Scientist: The target is an aminoglycoside phosphotransferase domain-containing protein from Bacillaceae.

Target sequence: MEHKLVIGVGSTAQVIIFSPTEVAKLFHDHISDDFIEHEYTIHKNIIQSGLPVPEVRWGKPIPGKRALIYKKVEGLTLTSILESQPQKALHFLKKMATLQTIVHEKKLSALPSQFDVLKQKIMSVKELNVDDKKRINKRLEELPKSNCLCHGDFHPDNILITKNEAVIIDWCDATSGNRMADLARTLLILRYGGLQDRTSFLNFRTTLYSRKLLAMYYRKSYTRHYQLSSKELESWMVPIAAARLSENLPDVEKKLLLSIIQKGLIRN

Starting nanobody, numbered sequentially along the chain: QLQLVESGGGLVQAGGSLRLSCTASGSTVKMGWFRQGPGKEREFVAYRKLNFGRIYYADSVKGRFTISRDNAKNTLYLQMNSLKSEDTAVYYCAALEVYDEYNFVWGKGTRVTVSS

This is the structural model for those sequences.
């Protein structure tokens, strides 16, 4: 069962245990060699930046399959810790926010443009009509561009905790862009990400309120390291909610994101 | 020690629907569905990180299959609509335990047969 020990699956690849110290990312046949080489190059640059990320190397763990080999990180996702040790939630959210500010202080070459990625995601949204997508892209075009390293998918599932240290994984969505877009995505995910539980109306509202408080605490923690205005951050919420909506999400989360978008479009 | 029990398989006509269930005996952080057709290798169907991550579907099932989860029951669902004969397979649930991010556990599978 060596090559059957799948520990992750995505649209571009699956991840298997390769050895006691390494995991293999096996790319699907339709993924181009240029895409794989680009991921390797980006990850090597991130390693050289000094961020806490796994080592990467080329490898061919299965004949005929293209792969990248990553150092195995022995630890739990922050998500697992938040679920099993909720008394530590604020401590680890503060660590996560600090880590995101450190990421945003880096400037790396050869990264995809955050603006171009967001524009394409927004235009691909099936739940919005053409006029609304045009309005949202116009707002995006008016937002400040920047060249910060943005993880592109920074949330508790992508943070591993090892001996109270954090390691950032899954850099395939990394871009050069404005840190506010990356922060806004993290806040939307903390607040609404993965919601689909409708056990009871009261339970659902309690969950939403708890998520709101976690997102507010995260934002406050981030702001201790980088000063921002509420107006600046709020201007990113509609474009980022729309880009998130292009992803395969639970129906409940999609409805919440649509509400944010529609309310934001009415106000302006 | 984590155990996964699939249910809901059966015989259905093309164009019909089935809902598969996978109940975990303990806490999990990642769950997904795979399938193995006759004479084929096991292939990815749908995958979800449990709390914050995106949902991933194989291109062959996008728009027809939907995964969802009941966290209170530790149960992952696969709603399969507009079924085709090519969807005939044994469907396997897979999961990672909360405390062992590298021990991906498989269920015994549930058979789905789509008659043409």
């Amino acid at each position: 069962m060596e090559h059957k020990l799948v520990i992750g699956v995505g649209s571009t690849a699956q991840v298997i245990i390769f050895s006691p110290t390494e995991v293999a990312k096996l790319f699907h046949d339709h993924i181009s060699d240029d895409f794989i080489e680009h991921e390797y190059t980006i990850h090597k640059n991130i390693i050289q930046s000094g961020l806490p990320v796994p080592e990467v190397r080329w490898g061919k763990p299965i004949p005929g399959k293209r792969a990248l080999i990553y150092k195995k990180v022995e630890g739990l996702t922050l998500t697992s810790i938040l679920e099993s040790q909720p008394q530590k939630a604020l401590h680890f959210l503060k660590k996560m926010a600090t880590l995101q500010t450190i990421v945003h202080e880096k400037k790396l070459s050869a990264l995809p443009s955050q603006f171009d990625v967001l524009k394409q995601k927004i235009m691909s949204v099936k739940e919005l009509n053409v006029d609304d997508k045009k309005r949202i892209n116009k707002r995006l075009e008016e937002l400040p561009k920047s060249n910060c390293l943005c993880h592109g998918d920074f949330h508790p599932d992508n943070i591993l905790i090892t001996k109270n240290e954090a390691v950032i994984i899954d850099w395939c969505d990394a871009t050069s862009g404005n840190r506010m877009a990356d922060l806004a995505r993290t806040l939307l995910i903390l607040r609404y990400g993965g919601l689909q539980d409708r056990t009871s109306f009261l339970n659902f509202r309690t969950t939403l309120y708890s998520r709101k408080l976690l997102a507010m605490y995260y934002r406050k923690s981030y702001t201790r390291h980088y000063q921002l205005s509420s107006k600046e951050l709020e201007s990113w919420m509609v474009p980022i909610a729309a880009a998130r909506l292009s992803e395969n999400l639970p129906d409940v989360e999609k409805k919440l994101l649509l509400s944010i978008i529609q309310k934001g479009l009415i106000r302006n | 020690q984590l155990q996964l029990v699939e249910s809901g398989g059966g015989l259905v006509q093309a164009g019909g629907s089935l809902r598969l269930s996978c109940t975990a005996s303990g806490s999990t952080v990642k769950m997904g569905w795979f399938r193995q057709g006759p004479g084929k290798e096991r292939e990815f169907v749908a995958y979800r990180k449990l709390n914050f991550g995106r949902i991933y579907y194989a291109d062959s099932v996008k728009g027809r299959f939907t995964i969802s989860r009941d966290n209170a029951k530790n149960t992952l669902y696969l709603q399969m609509n507009s079924l085709k004969s090519e969807d005939t397979a044994v469907y396997y649930c897979a999961a990672l335990e909360v405390y062992d991010e590298y021990n991906f556990v498989w269920g015994k599978g549930t058979r789905v047969t789509v008659s043409s």

All structures and outcomes here come from comparing computed models, not from measurements.

What does the binder mutation E97S do?

Colleague: Predicted affinity increases greatly, and this mutant becomes the working design. Glu97 has no stable partner, and Ser97 only grazes the target's Ser80. Nearby, however, binder Val98 now rests against target Ser84, and binder Glu101 gains a hydrogen bond to the backbone of target Thr77. The smaller, neutral residue may let the loop settle better, although binder Arg54 loses a salt bridge to target Asp173.

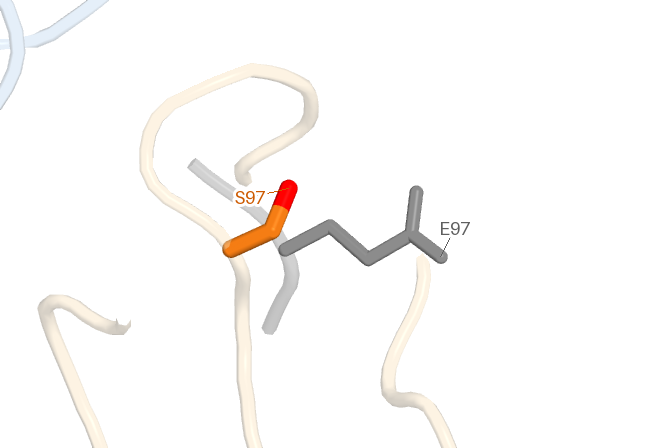
E97S, with the old side chain gray and the new one orange; target residues, blue in close-ups, are too distant to appear here. In every panel, a dashed line is a polar contact in that particular model; the text counts only contacts that most of the models share.

Scientist: What about F104M on top of that?

Colleague: Computed binding goes up, so Met104 is carried forward. Both side chains lie against the target's Val6 and Ile7, so the contacts alone don't explain the gain. Flexible methionine may fit this hydrophobic patch better than a rigid ring.

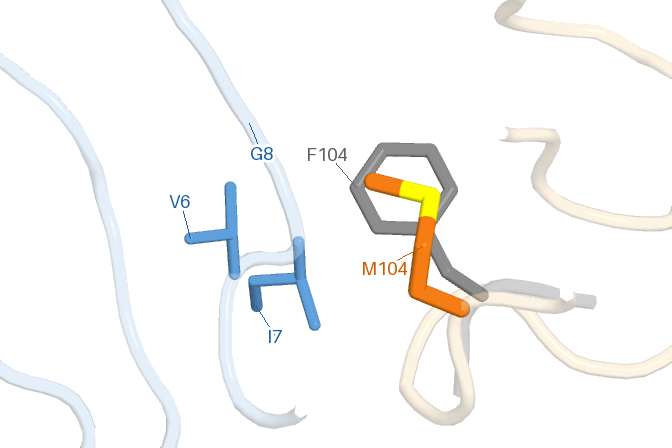
F104M beside target Val6, Ile7 and Gly8.

Scientist: And reversing a charge with R48E?

Colleague: It is predicted to be harmless but no better, and Arg48 stays. Arginine hydrogen-bonds to Gln196 and the backbone of Gly194 in a target loop, while glutamate keeps only the Gln196 bond. The sign of the charge seems to matter little beside these neutral partners.

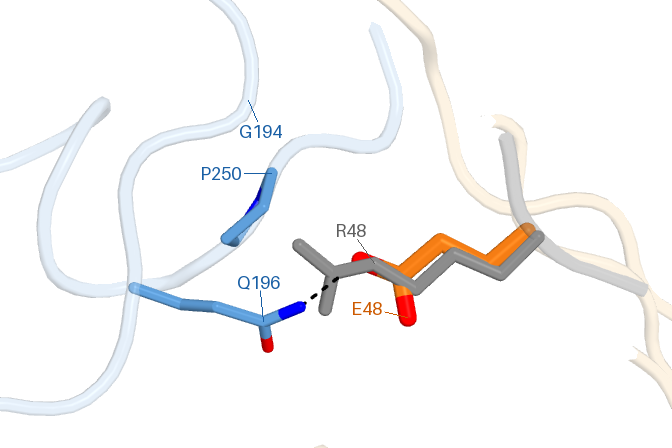
R48E with target Gly194, Gln196 and Pro250.

Scientist: How does F52Q fare?

Colleague: It underperforms the working design in silico by a wide margin. Phe52 nestles among the target's Thr79, Leu82, Pro156, Ile189, Leu190 and Arg211. Glutamine preserves the backbone hydrogen bond to target Arg244, but trades all that packing for contact with His155. A polar amide is probably a poor replacement for a ring in this largely hydrophobic pocket.

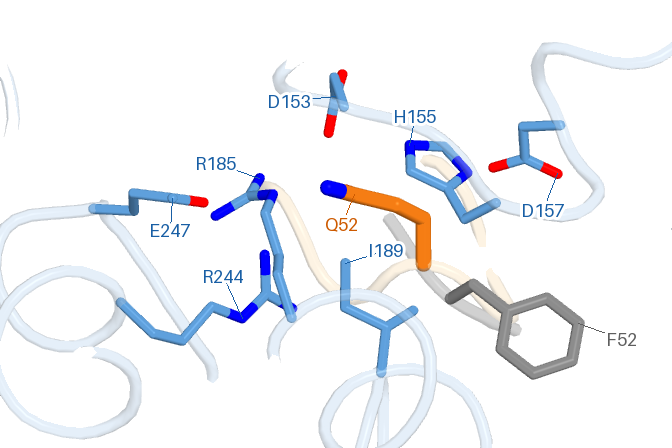
F52Q amid target residues including His155, Ile189 and Arg244.

Scientist: What happens next door, with N51M?

Colleague: Predicted affinity is about level, so the mutation isn't kept. Asn51 touches the target's Thr79 and hydrogen-bonds to Glu83 and, through its own backbone, Arg211. Methionine gives up those bonds and lies against Thr79 and Leu82 on a target helix. Nonpolar contact may make up for the lost polar bonds.

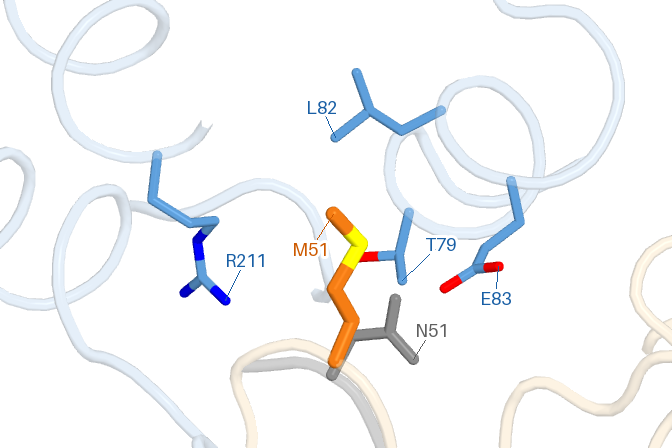
N51M near target Thr79, Leu82, Glu83 and Arg211.

Scientist: And L96Y?

Colleague: Computed binding goes down. Leu96 sits against the target's Ile7. Tyrosine touches both Val6 and Ile7 and hydrogen-bonds to their backbone, but binder Met104 loses its contact with Ile7, and binder Tyr47 with target Gly8. The larger ring may gain its contacts at its neighbours' expense.

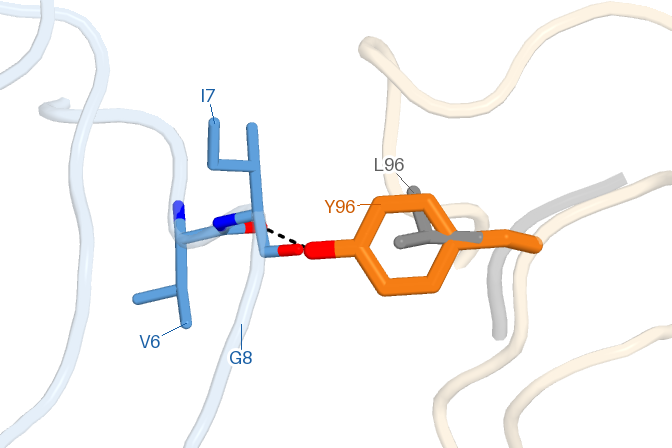
L96Y alongside target Val6, Ile7 and Gly8.

Scientist: What does Y47D do?

Colleague: It is predicted to be harmful. Tyr47 covers Gly8 and Val9 on a target strand, whereas aspartate hardly reaches Val9. A short, charged side chain presumably cannot replace the broad face that the ring offers this nonpolar stretch.

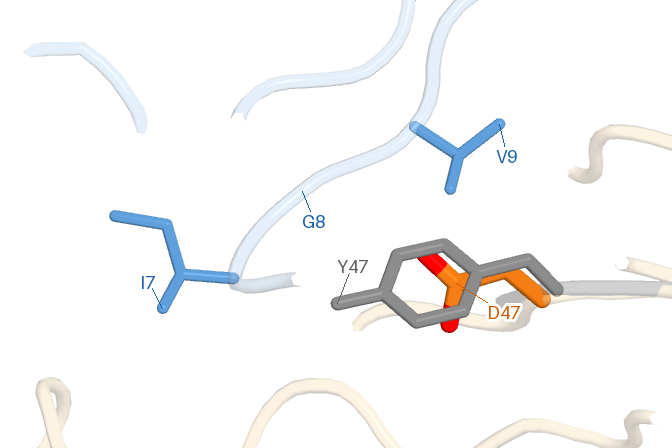
Y47D with target Ile7, Gly8 and Val9.

Scientist: How about Y102M?

Colleague: Computed binding is essentially unchanged, and the working design keeps Tyr102. The tyrosine contacts the target's Ile7, Ile17, Lys72 and Val73, and hydrogen-bonds to the Val73 backbone. Methionine retains only Lys72. The contacts don't explain why losing so much costs so little.

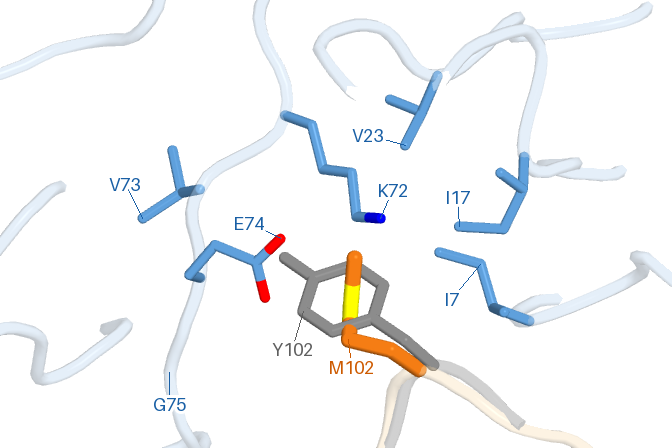
Y102M among target residues including Ile7, Ile17, Lys72 and Val73.

Scientist: And shortening a side chain with I55V?

Colleague: That mutant roughly ties in silico and isn't adopted. Both residues make a backbone-to-backbone hydrogen bond with the target's Asn248. Isoleucine leans on Pro250 in that loop and valine on Asn248, which looks like an even exchange.

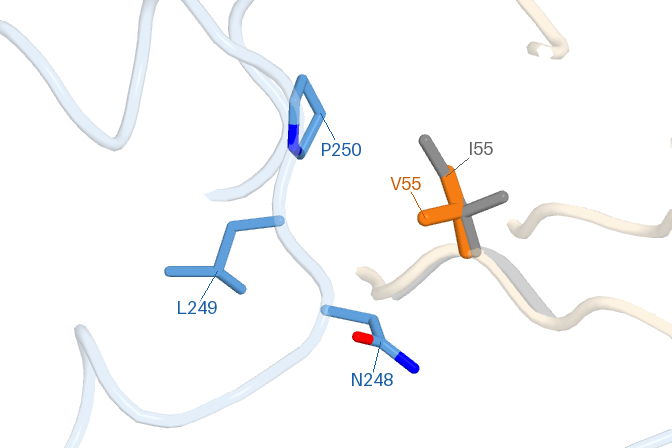
I55V beside target Asn248, Leu249 and Pro250.

Scientist: What comes of M104L?

Colleague: Predicted affinity decreases. Met104 spans the target's Val6 and Ile7, while leucine reaches only Val6. Both residues are hydrophobic, so shape is the likely difference, with the unbranched chain fitting more easily.

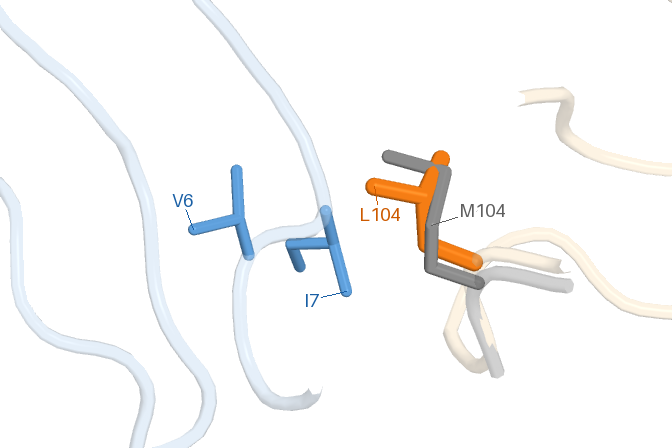
M104L next to target Val6 and Ile7.

Scientist: What about E101H?

Colleague: Computed binding goes down sharply. Glu101 lies against the target's Leu76 and Thr77, hydrogen-bonding to Ser80 and to both the side chain and backbone of Thr77. Histidine keeps the packing but replaces that network with a bond to the backbone of target Gly75. A carboxylate can accept several hydrogen bonds at once, which probably suits this cluster of donors. Contacts around binder Asn51 and Phe52 also shift, so the cost may not be purely local.

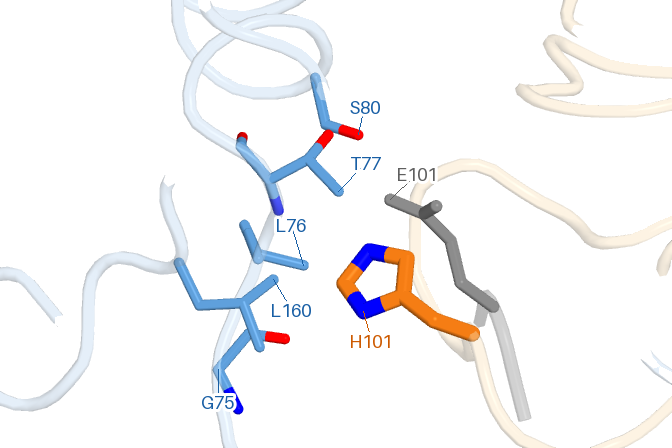
E101H with target Gly75, Leu76, Thr77 and Ser80.

Scientist: How does S97A compare?

Colleague: It underperforms the working design in silico. Alanine loses serine's light touch on the target's Ser80. Binder Val98 gains a backbone hydrogen bond to Ser80, but both it and binder Asn51 lose packing against target Glu83. Small size alone seems insufficient, and the serine hydroxyl may help position the loop.

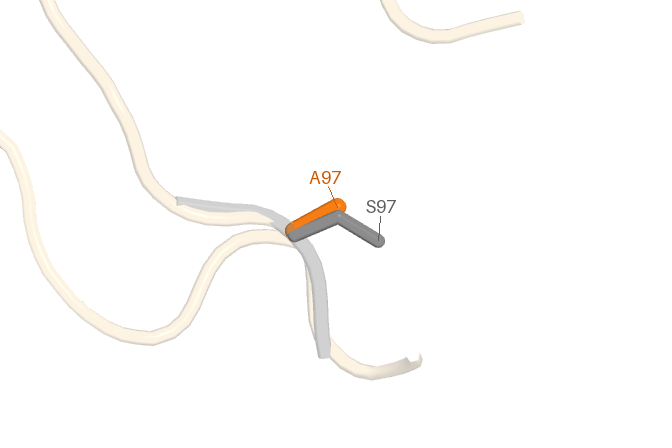
S97A, with no target residue near enough to be shown.

Scientist: And L96E?

Colleague: This mutation is predicted to be harmful. Glutamate touches the target's Ile7 just as leucine does, so no lost contact accounts for it. A plausible cost is stripping water from a charged group beside a nonpolar side chain.

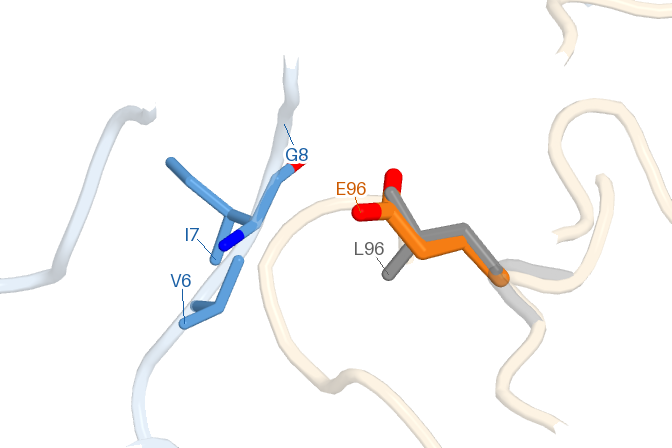
L96E near target Val6, Ile7 and Gly8.

Scientist: What does I55L do?

Colleague: It outperforms the working design in silico and is carried forward. The backbone bond to the target's Asn248 remains, and where isoleucine rests only on Pro250, leucine lies along Asn248, Leu249 and Pro250. Branching farther from the backbone than in isoleucine or valine may let it follow this loop more closely.

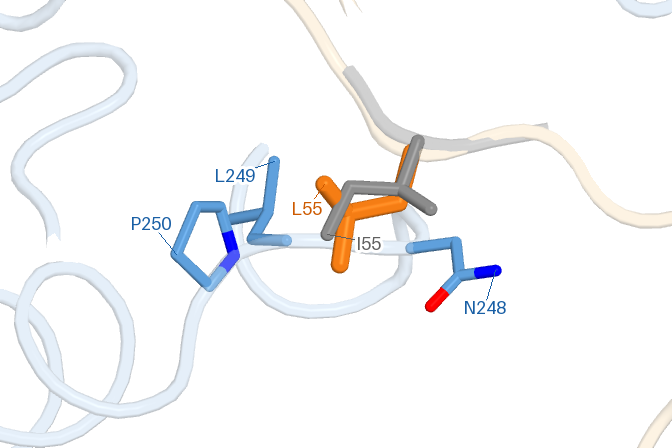
I55L alongside target Asn248, Leu249 and Pro250.

Scientist: With Leu55 in place, what about M104F?

Colleague: Predicted affinity decreases, so Met104 stays. Both residues again contact the target's Val6 and Ile7. This agrees with the earlier comparison and suggests a difference in fit too subtle to change the partners.

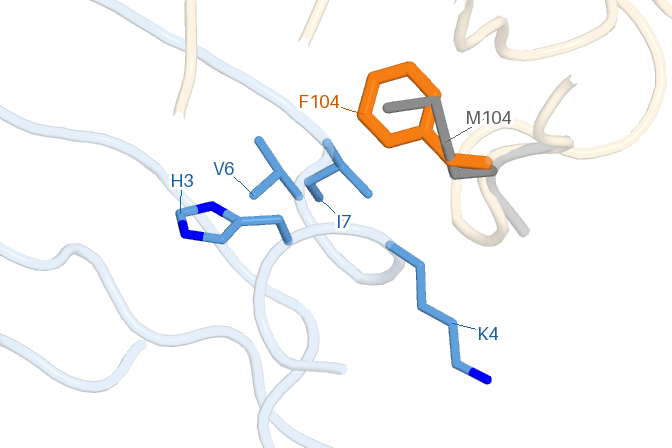
M104F with target His3, Lys4, Val6 and Ile7.

Scientist: And Y102D?

Colleague: Computed binding goes down. Aspartate forms a salt bridge with the target's Lys72, but sits near its negatively charged Glu74 and loses tyrosine's contacts with Ile7, Ile17 and Val73. Methionine loses those too without a penalty, so repulsion or the cost of burying a charge is the likelier cause.

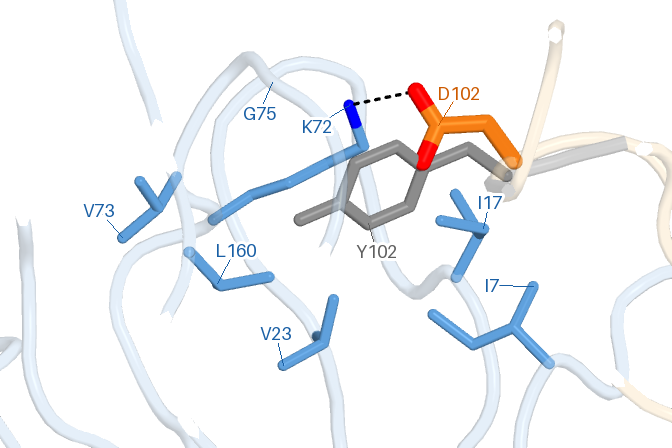
Y102D amid target residues including Ile7, Ile17, Lys72 and Val73.

Scientist: Which design comes out best overall?

Colleague: The I55L/E97S/F104M mutant, which far outperforms the start in silico and has a confidently predicted interface.

Its sequence: QLQLVESGGGLVQAGGSLRLSCTASGSTVKMGWFRQGPGKEREFVAYRKLNFGRLYYADSVKGRFTISRDNAKNTLYLQMNSLKSEDTAVYYCAALSVYDEYNMVWGKGTRVTVSS

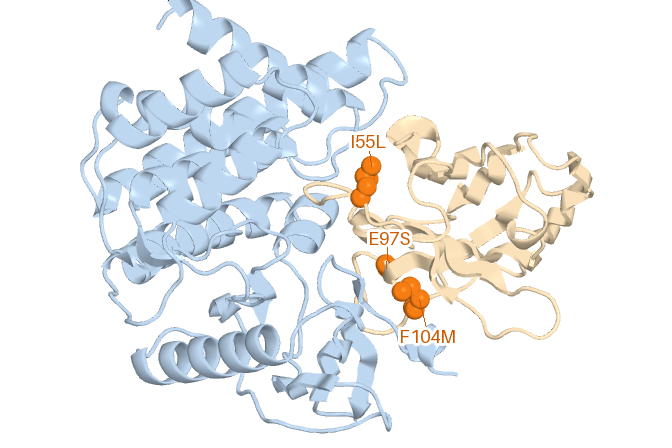
The whole final complex, with the target pale blue, the binder pale orange and the side chains changed by I55L/E97S/F104M as orange spheres.

Scientist: So what does this target want from a binder?

Colleague: The predictions favor two anchors above all: binder Phe52, filling the pocket around target Leu82, Ile189 and Leu190, and binder Glu101, accepting hydrogen bonds from target Thr77 and Ser80. They also favor a small, polar serine at binder position 97, despite its minimal contact.

Around the target's Val6 to Val9, the preferred binder residues are aromatic Tyr47, aliphatic Leu96 and flexible Met104, while binder Leu55 suits the target loop from Asn248 to Pro250. Binder positions 48 and 51 tolerate the replacements tried, and 102 accepts methionine.

The models disfavor a polar amide at binder position 52, histidine at 101, and acidic residues at 47, 96, 97 or 102. They also argue against tyrosine at 96, alanine at 97, and phenylalanine or leucine at 104. A new hydrogen bond or salt bridge does not assure better predicted binding when it disturbs neighbouring packing or brings like charges together.